# Changing a nanobody's interface with a bacterial acylphosphatase

The target was a bacterial acylphosphatase, a small enzyme that hydrolyses acyl phosphates. Its site was a mostly helical surface with both nonpolar and charged side chains.

Target sequence: MSRIMARVSGIVQGVGFRYFVIRKATAYGLRGYVRNCFDGDVEVEAEGDKLMLEQLIEDLGRGPICAKVKNVETEWFDDEKGYRTFTLET

Starting nanobody: QVQLVESGGGLVQAGGSLRLSCAASGSISNVDVWGWYRQAPGKQRELVAAIISSRKPLYADSVKGRFTLSRDNAKNTVYLQMNSLKPEDTAVYYCNVRIGGSYWGQGTQVTVSS

Predicted complex (target, then binder):
């Protein structure tokens, strides 16, 4: 089991990005959260199967139709924090 | 409710092949993920291969080029073709479906002798 912390920049707030992430992460059985950052970025922390995390990162780089993703900065960890679900944070 | 029945496991020599089947019954429309996990003695269960509804199959690095996952929608079945088998592939293989929830088969033993 693995964990990632991702920071997504670009036109990513107000375009349905957090809903997009929740749908993907939930479908993949991943746990964690997504939130809007003060500076306009979106932060995602997710844990679960490495293959599904890799797929989520690919999805973050695409985003929903109205988003324009500039960058996805990702850090990998070998441990889990123990999230039970995938949630939207404010 | 989704019920999964695995078959095709067994004993095979290194370098050999096996084909695992996972037949689904019940309501199985709009599957999010359909795939195979494996668990060797004393190890954590690991994802081996999966089909995501809108994408090509995904494979663990340890099986790429050797294993092929396919889906037959008419039979509600996924197949895992396992070629060039190695002793380290020895495990119980579990079919898994994610569709609103997570559903598991009973597991099928694959044993690869050297």
């Amino acid at each position: 089991m693995s964990r990632i912390m991702a920071r997504v920049s670009g036109i990513v707030q107000g375009v349905g990005f957090r809903y997009f992430v929740i749908r993907k992460a939930t479908a993949y059985g991943l746990r964690g959260y997504v939130r809007n950052c003060f500076d306009g970025d979106v932060e995602v922390e997710a844990e679960g199967d490495k293959l599904m995390l890799e797929q989520l990162i690919e999805d973050l780089g695409r985003g929903p139709i109205c988003a324009k993703v500039k960058n996805v900065e990702t850090e990998w960890f070998d441990d889990e924090k123990g999230y039970r679900t995938f949630t939207l944070e404010t | 409710q989704v019920q999964l029945v695995e078959s095709g496991g067994g004993l095979v020599q290194a370098g050999g092949s096996l084909r695992l089947s996972c037949a689904a019954s019940g309501s199985i429309s709009n599957v999010d993920v359909w795939g195979w996990y494996r668990q060797a003695p004393g190890k954590q269960r690991e994802l081996v291969a999966a089909i995501i509804s809108s994408r090509k199959p995904l494979y663990a690095d340890s099986v790429k080029g050797r294993f092929t996952l396919s889906r037959d929608n008419a039979k509600n079945t996924v197949y895992l073709q396992m070629n060039s088998l190695k002793p380290e592939d020895t495990a119980v293989y579990y079919c898994n479906v994610r569709i609103g929830g997570s559903y598991w088969g009973q597991g099928t033993q694959v044993t690869v002798s050297s």

Residues are numbered sequentially along each chain, not by an antibody scheme. All structures and outcomes were computed, not measured.

The site comprised the target's helical Thr26, Ala27, Tyr28, Leu51, Met52, Gln55 and Glu58, with Met1, Gly29 and Asp49 in loops. The starting binder met it through Asp32 and Val33 of CDR1, Ile52 and Arg55 of CDR2, Arg98 of CDR3, and the framework residues Tyr37 and Leu47. Each design was made from the running best, and its changes, all in the binder, were carried forward only if it came out ahead.

Design 1. I28L+P57T+S102A may render the binder more potent at binding than the starting nanobody, according to the prediction. These positions, in CDR1, CDR2 and CDR3 respectively, had no steady target contact before or after. However, the binder's Lys56 gained a hydrogen bond to the target's Gln55 and a salt bridge with Glu58. Removing the adjacent proline may have let the lysine reach them, although no change was tested alone. This design became the running best.

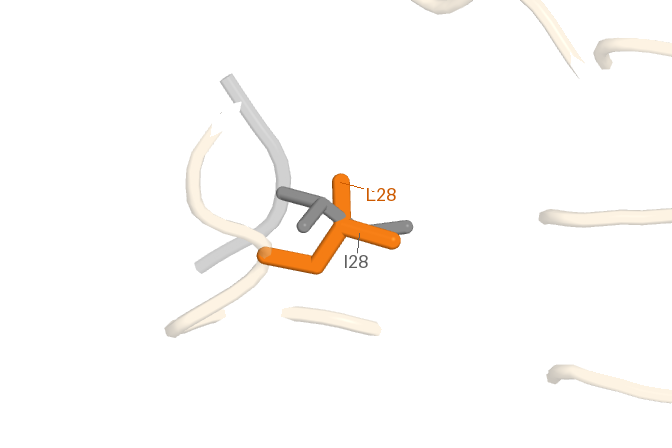
I28L, with no target residue near enough to draw; close-ups show old side chains in gray, new ones in orange and target residues in blue. Throughout, dashed lines are the polar contacts of just the one model drawn; only those that persist from model to model count as bonds in the text.

Design 2. The I52L+L58D+Y59F variant was predicted to bind far worse than the running best. In CDR2, Ile52 had packed against the target's Tyr28 and Gln55, Leu58 had lain against Leu51 and Gln55, and Tyr59 had grazed Leu51. The variant could not be placed reliably on the target. A carboxylate beside the target's nonpolar Leu51 was one plausible cost.

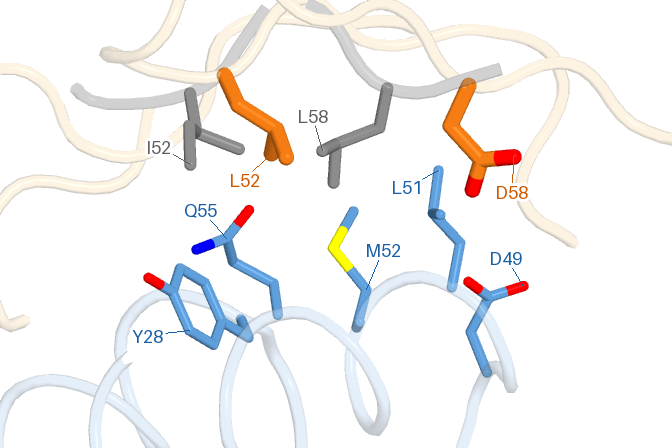
I52L+L58D, with the target's Tyr28, Leu51, Met52 and Gln55.

Design 3. The binder bearing Y59M+R98G underperformed the running best in the prediction. Met59, like the tyrosine, only brushed the target's Leu51. Arg98 had hydrogen-bonded to the target's backbone at Thr26 and Ala27 and rested against Gly29, whereas glycine merely grazed Ala27. The binder's Tyr37 also lost the target's Asp49, and its Val33 lost Met52. New bonds from the binder's Asn30 and Asp32 to the target's Arg23, and from Asp32 to Lys24, apparently did not compensate.

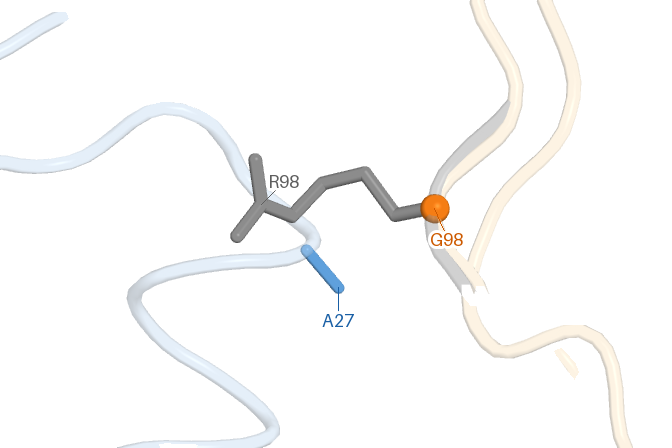
R98G beside the target's Ala27, with the old binder laid onto the new pose.

Design 4. Introduced into this binder, D32Y+L58Y+R98M was a large setback for predicted binding, and no dependable pose emerged. Aromatic rings replaced Asp32, which had rested on the target's Ala27, and Leu58, which had covered Leu51. They may have crowded the interface, while methionine could not supply the hydrogen bonds of the binder's Arg98.

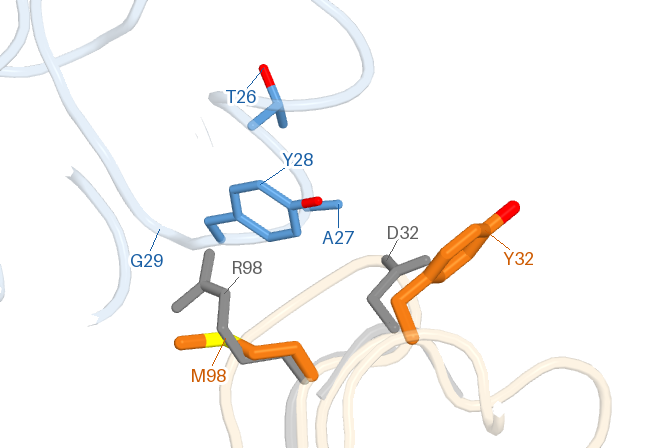
R98M+D32Y near the target's Thr26 to Gly29, with the variant laid onto the earlier pose.

Design 5. With V33A+A102S, predicted binding held about steady, and the running best was retained. Val33 had packed against the target's Tyr28 and Met52, while alanine only skimmed Met52. The binder's Ile52 gained contact with that methionine, perhaps offsetting the loss. Binder position 102 still had no steady contact.

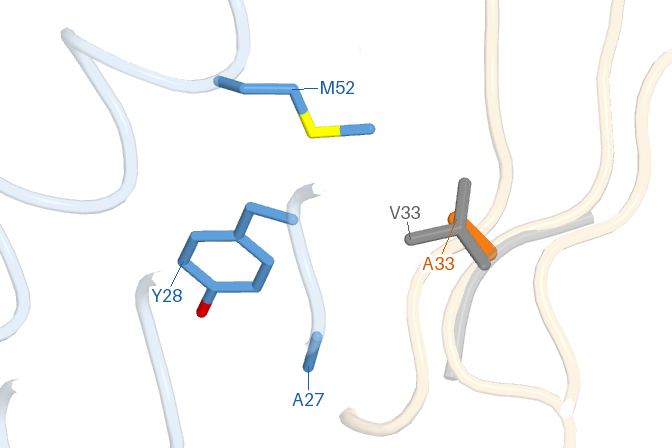
V33A, with the target's Ala27, Tyr28 and Met52.

Design 6. D32I+R98I was predicted to render the binder far less potent at binding. Both isoleucines packed against the target's Ala27, but the backbone hydrogen bonds made by Arg98 were gone. The binder's Tyr37 lost the target's Asp49, which bonded instead to the backbone of the binder's Leu47. Nonpolar packing seemed a poor substitute for hydrogen bonding here.

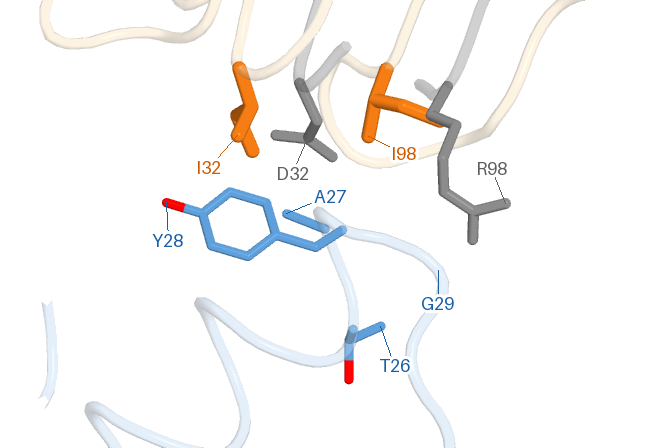
R98I+D32I, with the target's Thr26 to Gly29.

Design 7. The K56T+Y59F variant was predicted to bind worse. Phe59 brushed the target's Leu51 much as tyrosine had. Thr56, short and uncharged, hardly reached the target's Gln55 and kept neither the lysine's hydrogen bond nor its salt bridge with Glu58. That loss was the likelier cause.

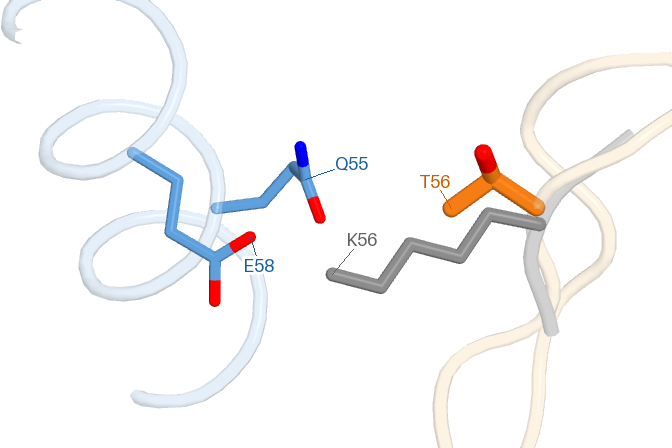
K56T, with the target's Gln55 and Glu58.

Design 8. The binder bearing D32A+I52H+K56R fell far short of the running best in the prediction. Its position on the target was uncertain, so new contacts could not be assigned. Arginine preserved the charge facing the target's Glu58, but polar histidine may have fitted poorly where Ile52 had met Tyr28, and alanine offered less bulk against Ala27.

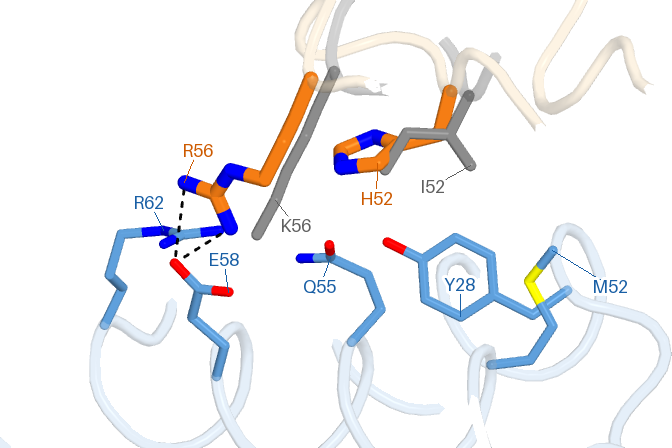
I52H+K56R, with the target's Tyr28, Met52, Gln55, Glu58 and Arg62.

Design 9. Introduced together, A50G+Y59W+R98P was a severe setback for modelled binding. In CDR2, Gly50 gave up a faint contact with the target's Met52, and the larger Trp59 still only grazed Leu51. Pro98 packed against the target's Tyr28 but could donate no hydrogen bond. The binder's Asp32 and Tyr37 lost their partners, while its Val33 and Ile99 met the target's Ala27 and Thr26, suggesting a shifted and less favorable fit.

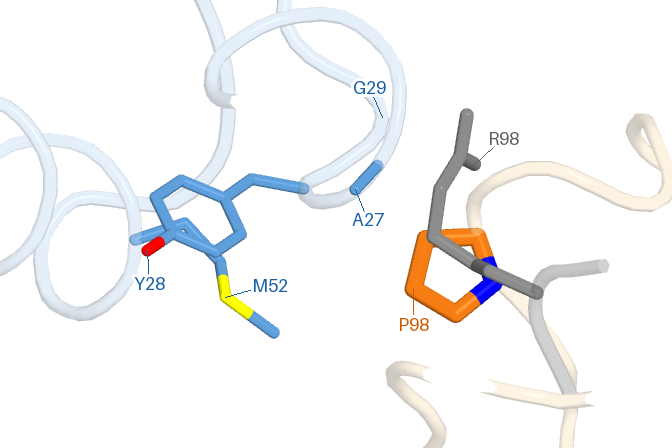
R98P near the target's Ala27, Tyr28, Gly29 and Met52, with the old binder laid onto the new pose.

Design 10. With K56R+R98P, predicted binding weakened greatly. Arg56 kept the bonds to the target's Gln55 and Glu58, although it approached the like charge of Arg62. Pro98 again traded backbone hydrogen bonds for packing on the target's Tyr28, and nearby contacts rearranged, with the binder's Asp32 leaving Ala27. The proline was the stronger suspect, but repulsion may have contributed.

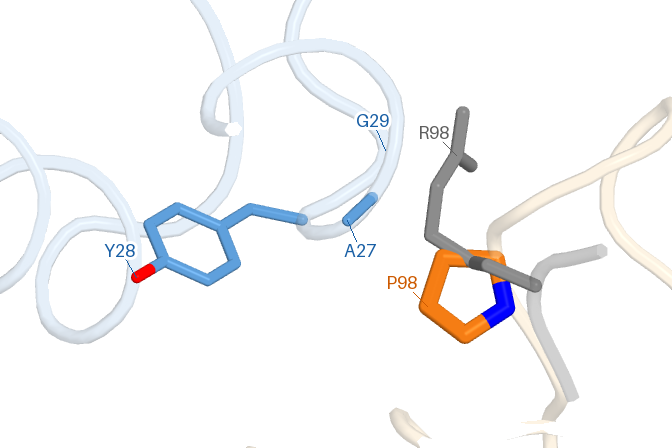
R98P near the target's Ala27, Tyr28 and Gly29, with the old binder laid onto the new pose.

Design 11. W34V+R55G was predicted to render the binder more potent at binding, and this design became the running best. Neither position, in CDR1 and CDR2 respectively, touched the target steadily before or after. The binder's Arg55 had once paired with the target's Glu58, but Lys56 had since taken that role. The contacts did not explain the gain.

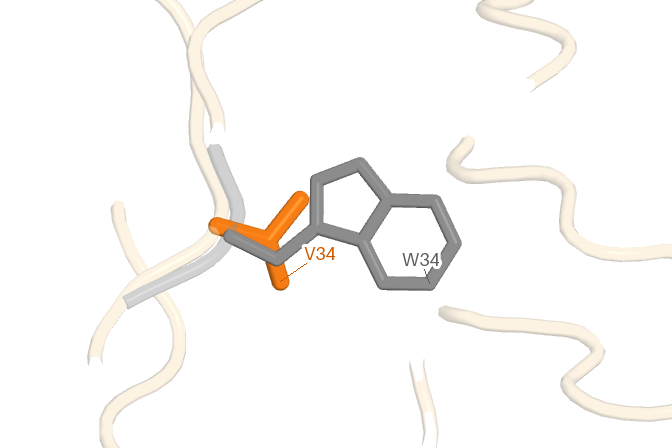
W34V, with no target residue near enough to draw.

Design 12. The K56H+R98W variant was predicted to bind far worse than the new running best. His56 lost the lysine's hold on the target's Gln55 and Glu58. Trp98 stayed against the target's Gly29 and hydrogen-bonded to the backbone of Thr26, whereas Arg98 in the running best bonded to Ala27. Keeping a donor was therefore insufficient in this pairing, which removed positive charge at both positions.

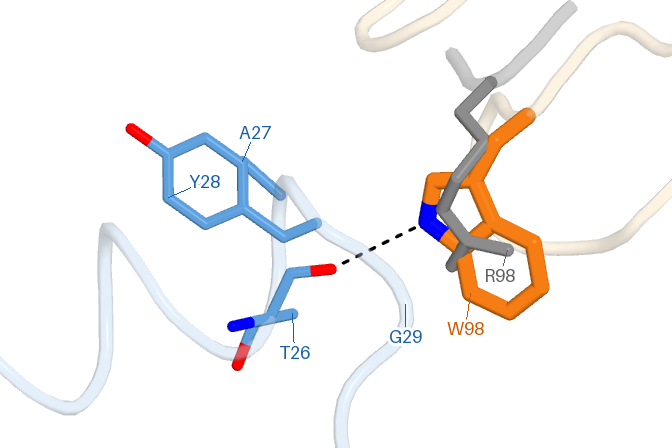
R98W, with the target's Thr26 to Gly29.

Design 13. The binder bearing D32M+R98M greatly underperformed the running best in the prediction. Met32 packed against the target's Arg23 and Ala27, and Met98 also lay on Ala27, without the arginine's hydrogen bond. Packing loosened between the binder's Tyr37 and the target's Asp49, and between the binder's Leu58 and the target's Leu51. As in design 6, added nonpolar contact apparently could not cover the losses.

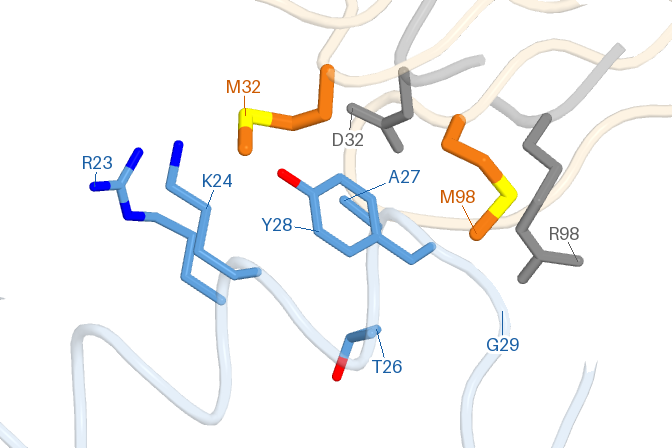
R98M+D32M, with the target's Arg23, Lys24 and Thr26 to Gly29.

Design 14. Introduced into the running best, D32N+L58N+Y59Q was a major setback for predicted binding. Asn32 moved from the target's Ala27 to hydrogen-bond with Tyr28 and touch Gln55. Asn58 kept the target's Leu51 but lost Gln55, and Gln59 had no steady contact. An amide was probably a poorer partner than leucine for the target's Leu51.

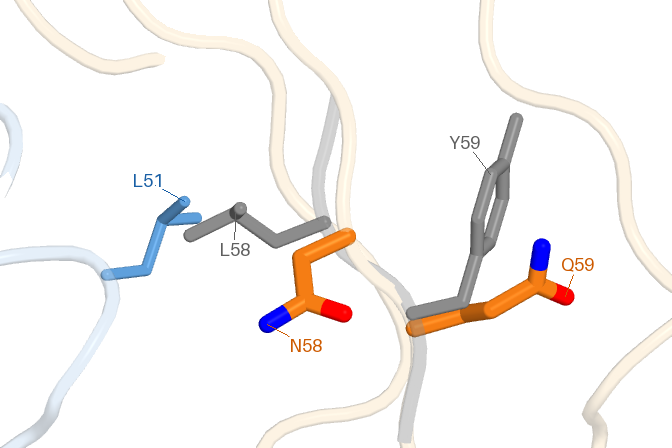
L58N+Y59Q near the target's Leu51, with the old binder laid onto the new pose.

Design 15. With V33I+I52E+Y59E, predicted binding weakened sharply, and the complex had no reliable arrangement. Val33 and Ile52 had both packed against the target's Tyr28, and Tyr59 had skimmed Leu51. The new glutamates may have been costly to bury, particularly on a surface already carrying acidic residues.

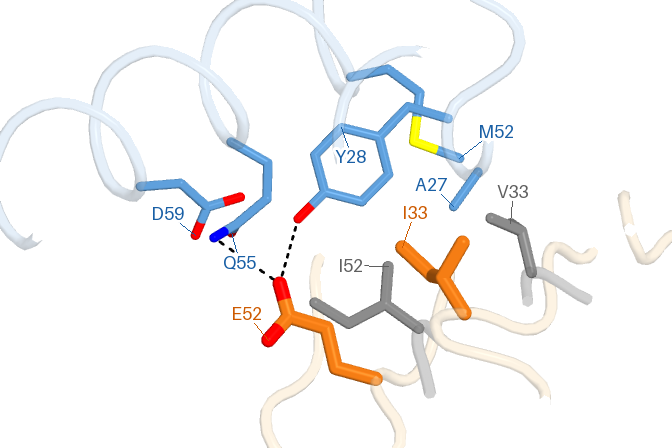
I52E+V33I, with the target's Ala27, Tyr28, Met52, Gln55 and Asp59.

Design 16. T57I+A102S was predicted to leave the binder about equally potent at binding, and it was not carried forward. Neither position had steady target contact in either form. The binder's Arg98 regained a hydrogen bond to the backbone of the target's Thr26, without evident benefit.

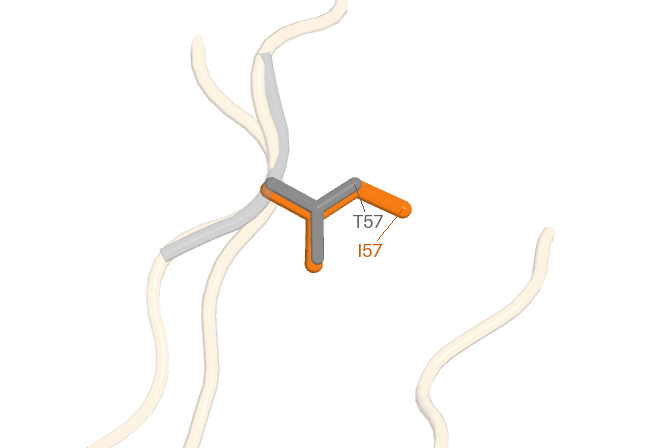
T57I, with no target residue near enough to draw.

Design 17. The I52K+L58S variant was predicted to bind far worse and gave no trustworthy pose. Lysine put a charge where Ile52 had met the target's Tyr28 and Gln55, and serine removed most of the side chain covering Leu51. Loss of nonpolar packing was the probable cause.

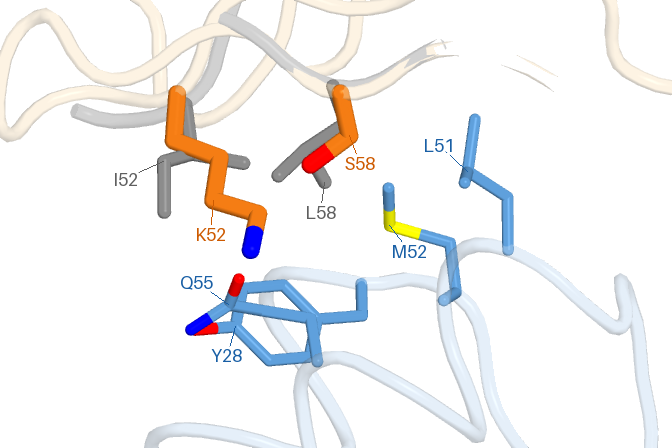
I52K+L58S near the target's Tyr28, Leu51, Met52 and Gln55, with the variant laid onto the earlier pose.

Design 11 was the best overall, carrying I28L+W34V+R55G+P57T+S102A. It had a confidently modelled interface and was predicted to bind far better than the starting nanobody.

Final nanobody: QVQLVESGGGLVQAGGSLRLSCAASGSLSNVDVVGWYRQAPGKQRELVAAIISSGKTLYADSVKGRFTLSRDNAKNTVYLQMNSLKPEDTAVYYCNVRIGGAYWGQGTQVTVSS

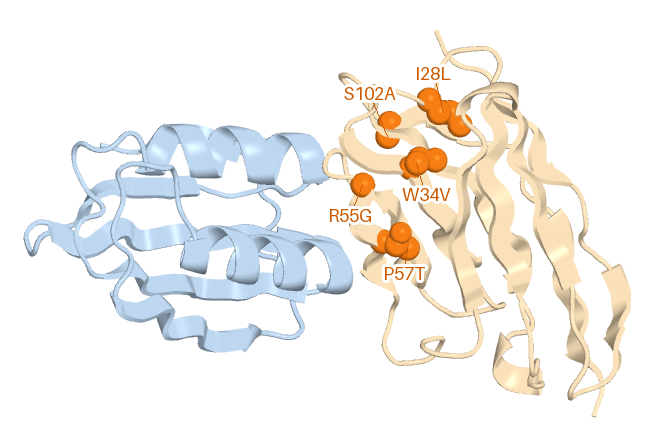
The final complex, with the target pale blue, the binder pale orange and side chains differing from the start as orange spheres.

For this target, the predictions favored a nonpolar center with polar anchors, although changes always came in groups and individual roles remained inferences. The binder's Ile52 and Leu58 supplied aliphatic packing against the target's Tyr28, Leu51 and Gln55. Every design that changed either fared far worse, even one with leucine at position 52. The framework's Leu47 covered the target's Asp49, Leu51 and Met52, and Tyr37 hydrogen-bonded to Asp49, but neither was varied.

The favored anchors were the binder's Lys56, long and positive enough to pair with the target's Gln55 and Glu58, and Arg98, donating to the target's backbone at the end of a helix around Ala27. The binder's Asp32 was never replaced with benefit, whereas position 33 tolerated alanine. The predictions argued against polar or charged residues at binder positions 52 and 58, shorter side chains at 56, and any tested replacement of Arg98. Gains came from changing positions without steady target contact while keeping these interface residues intact.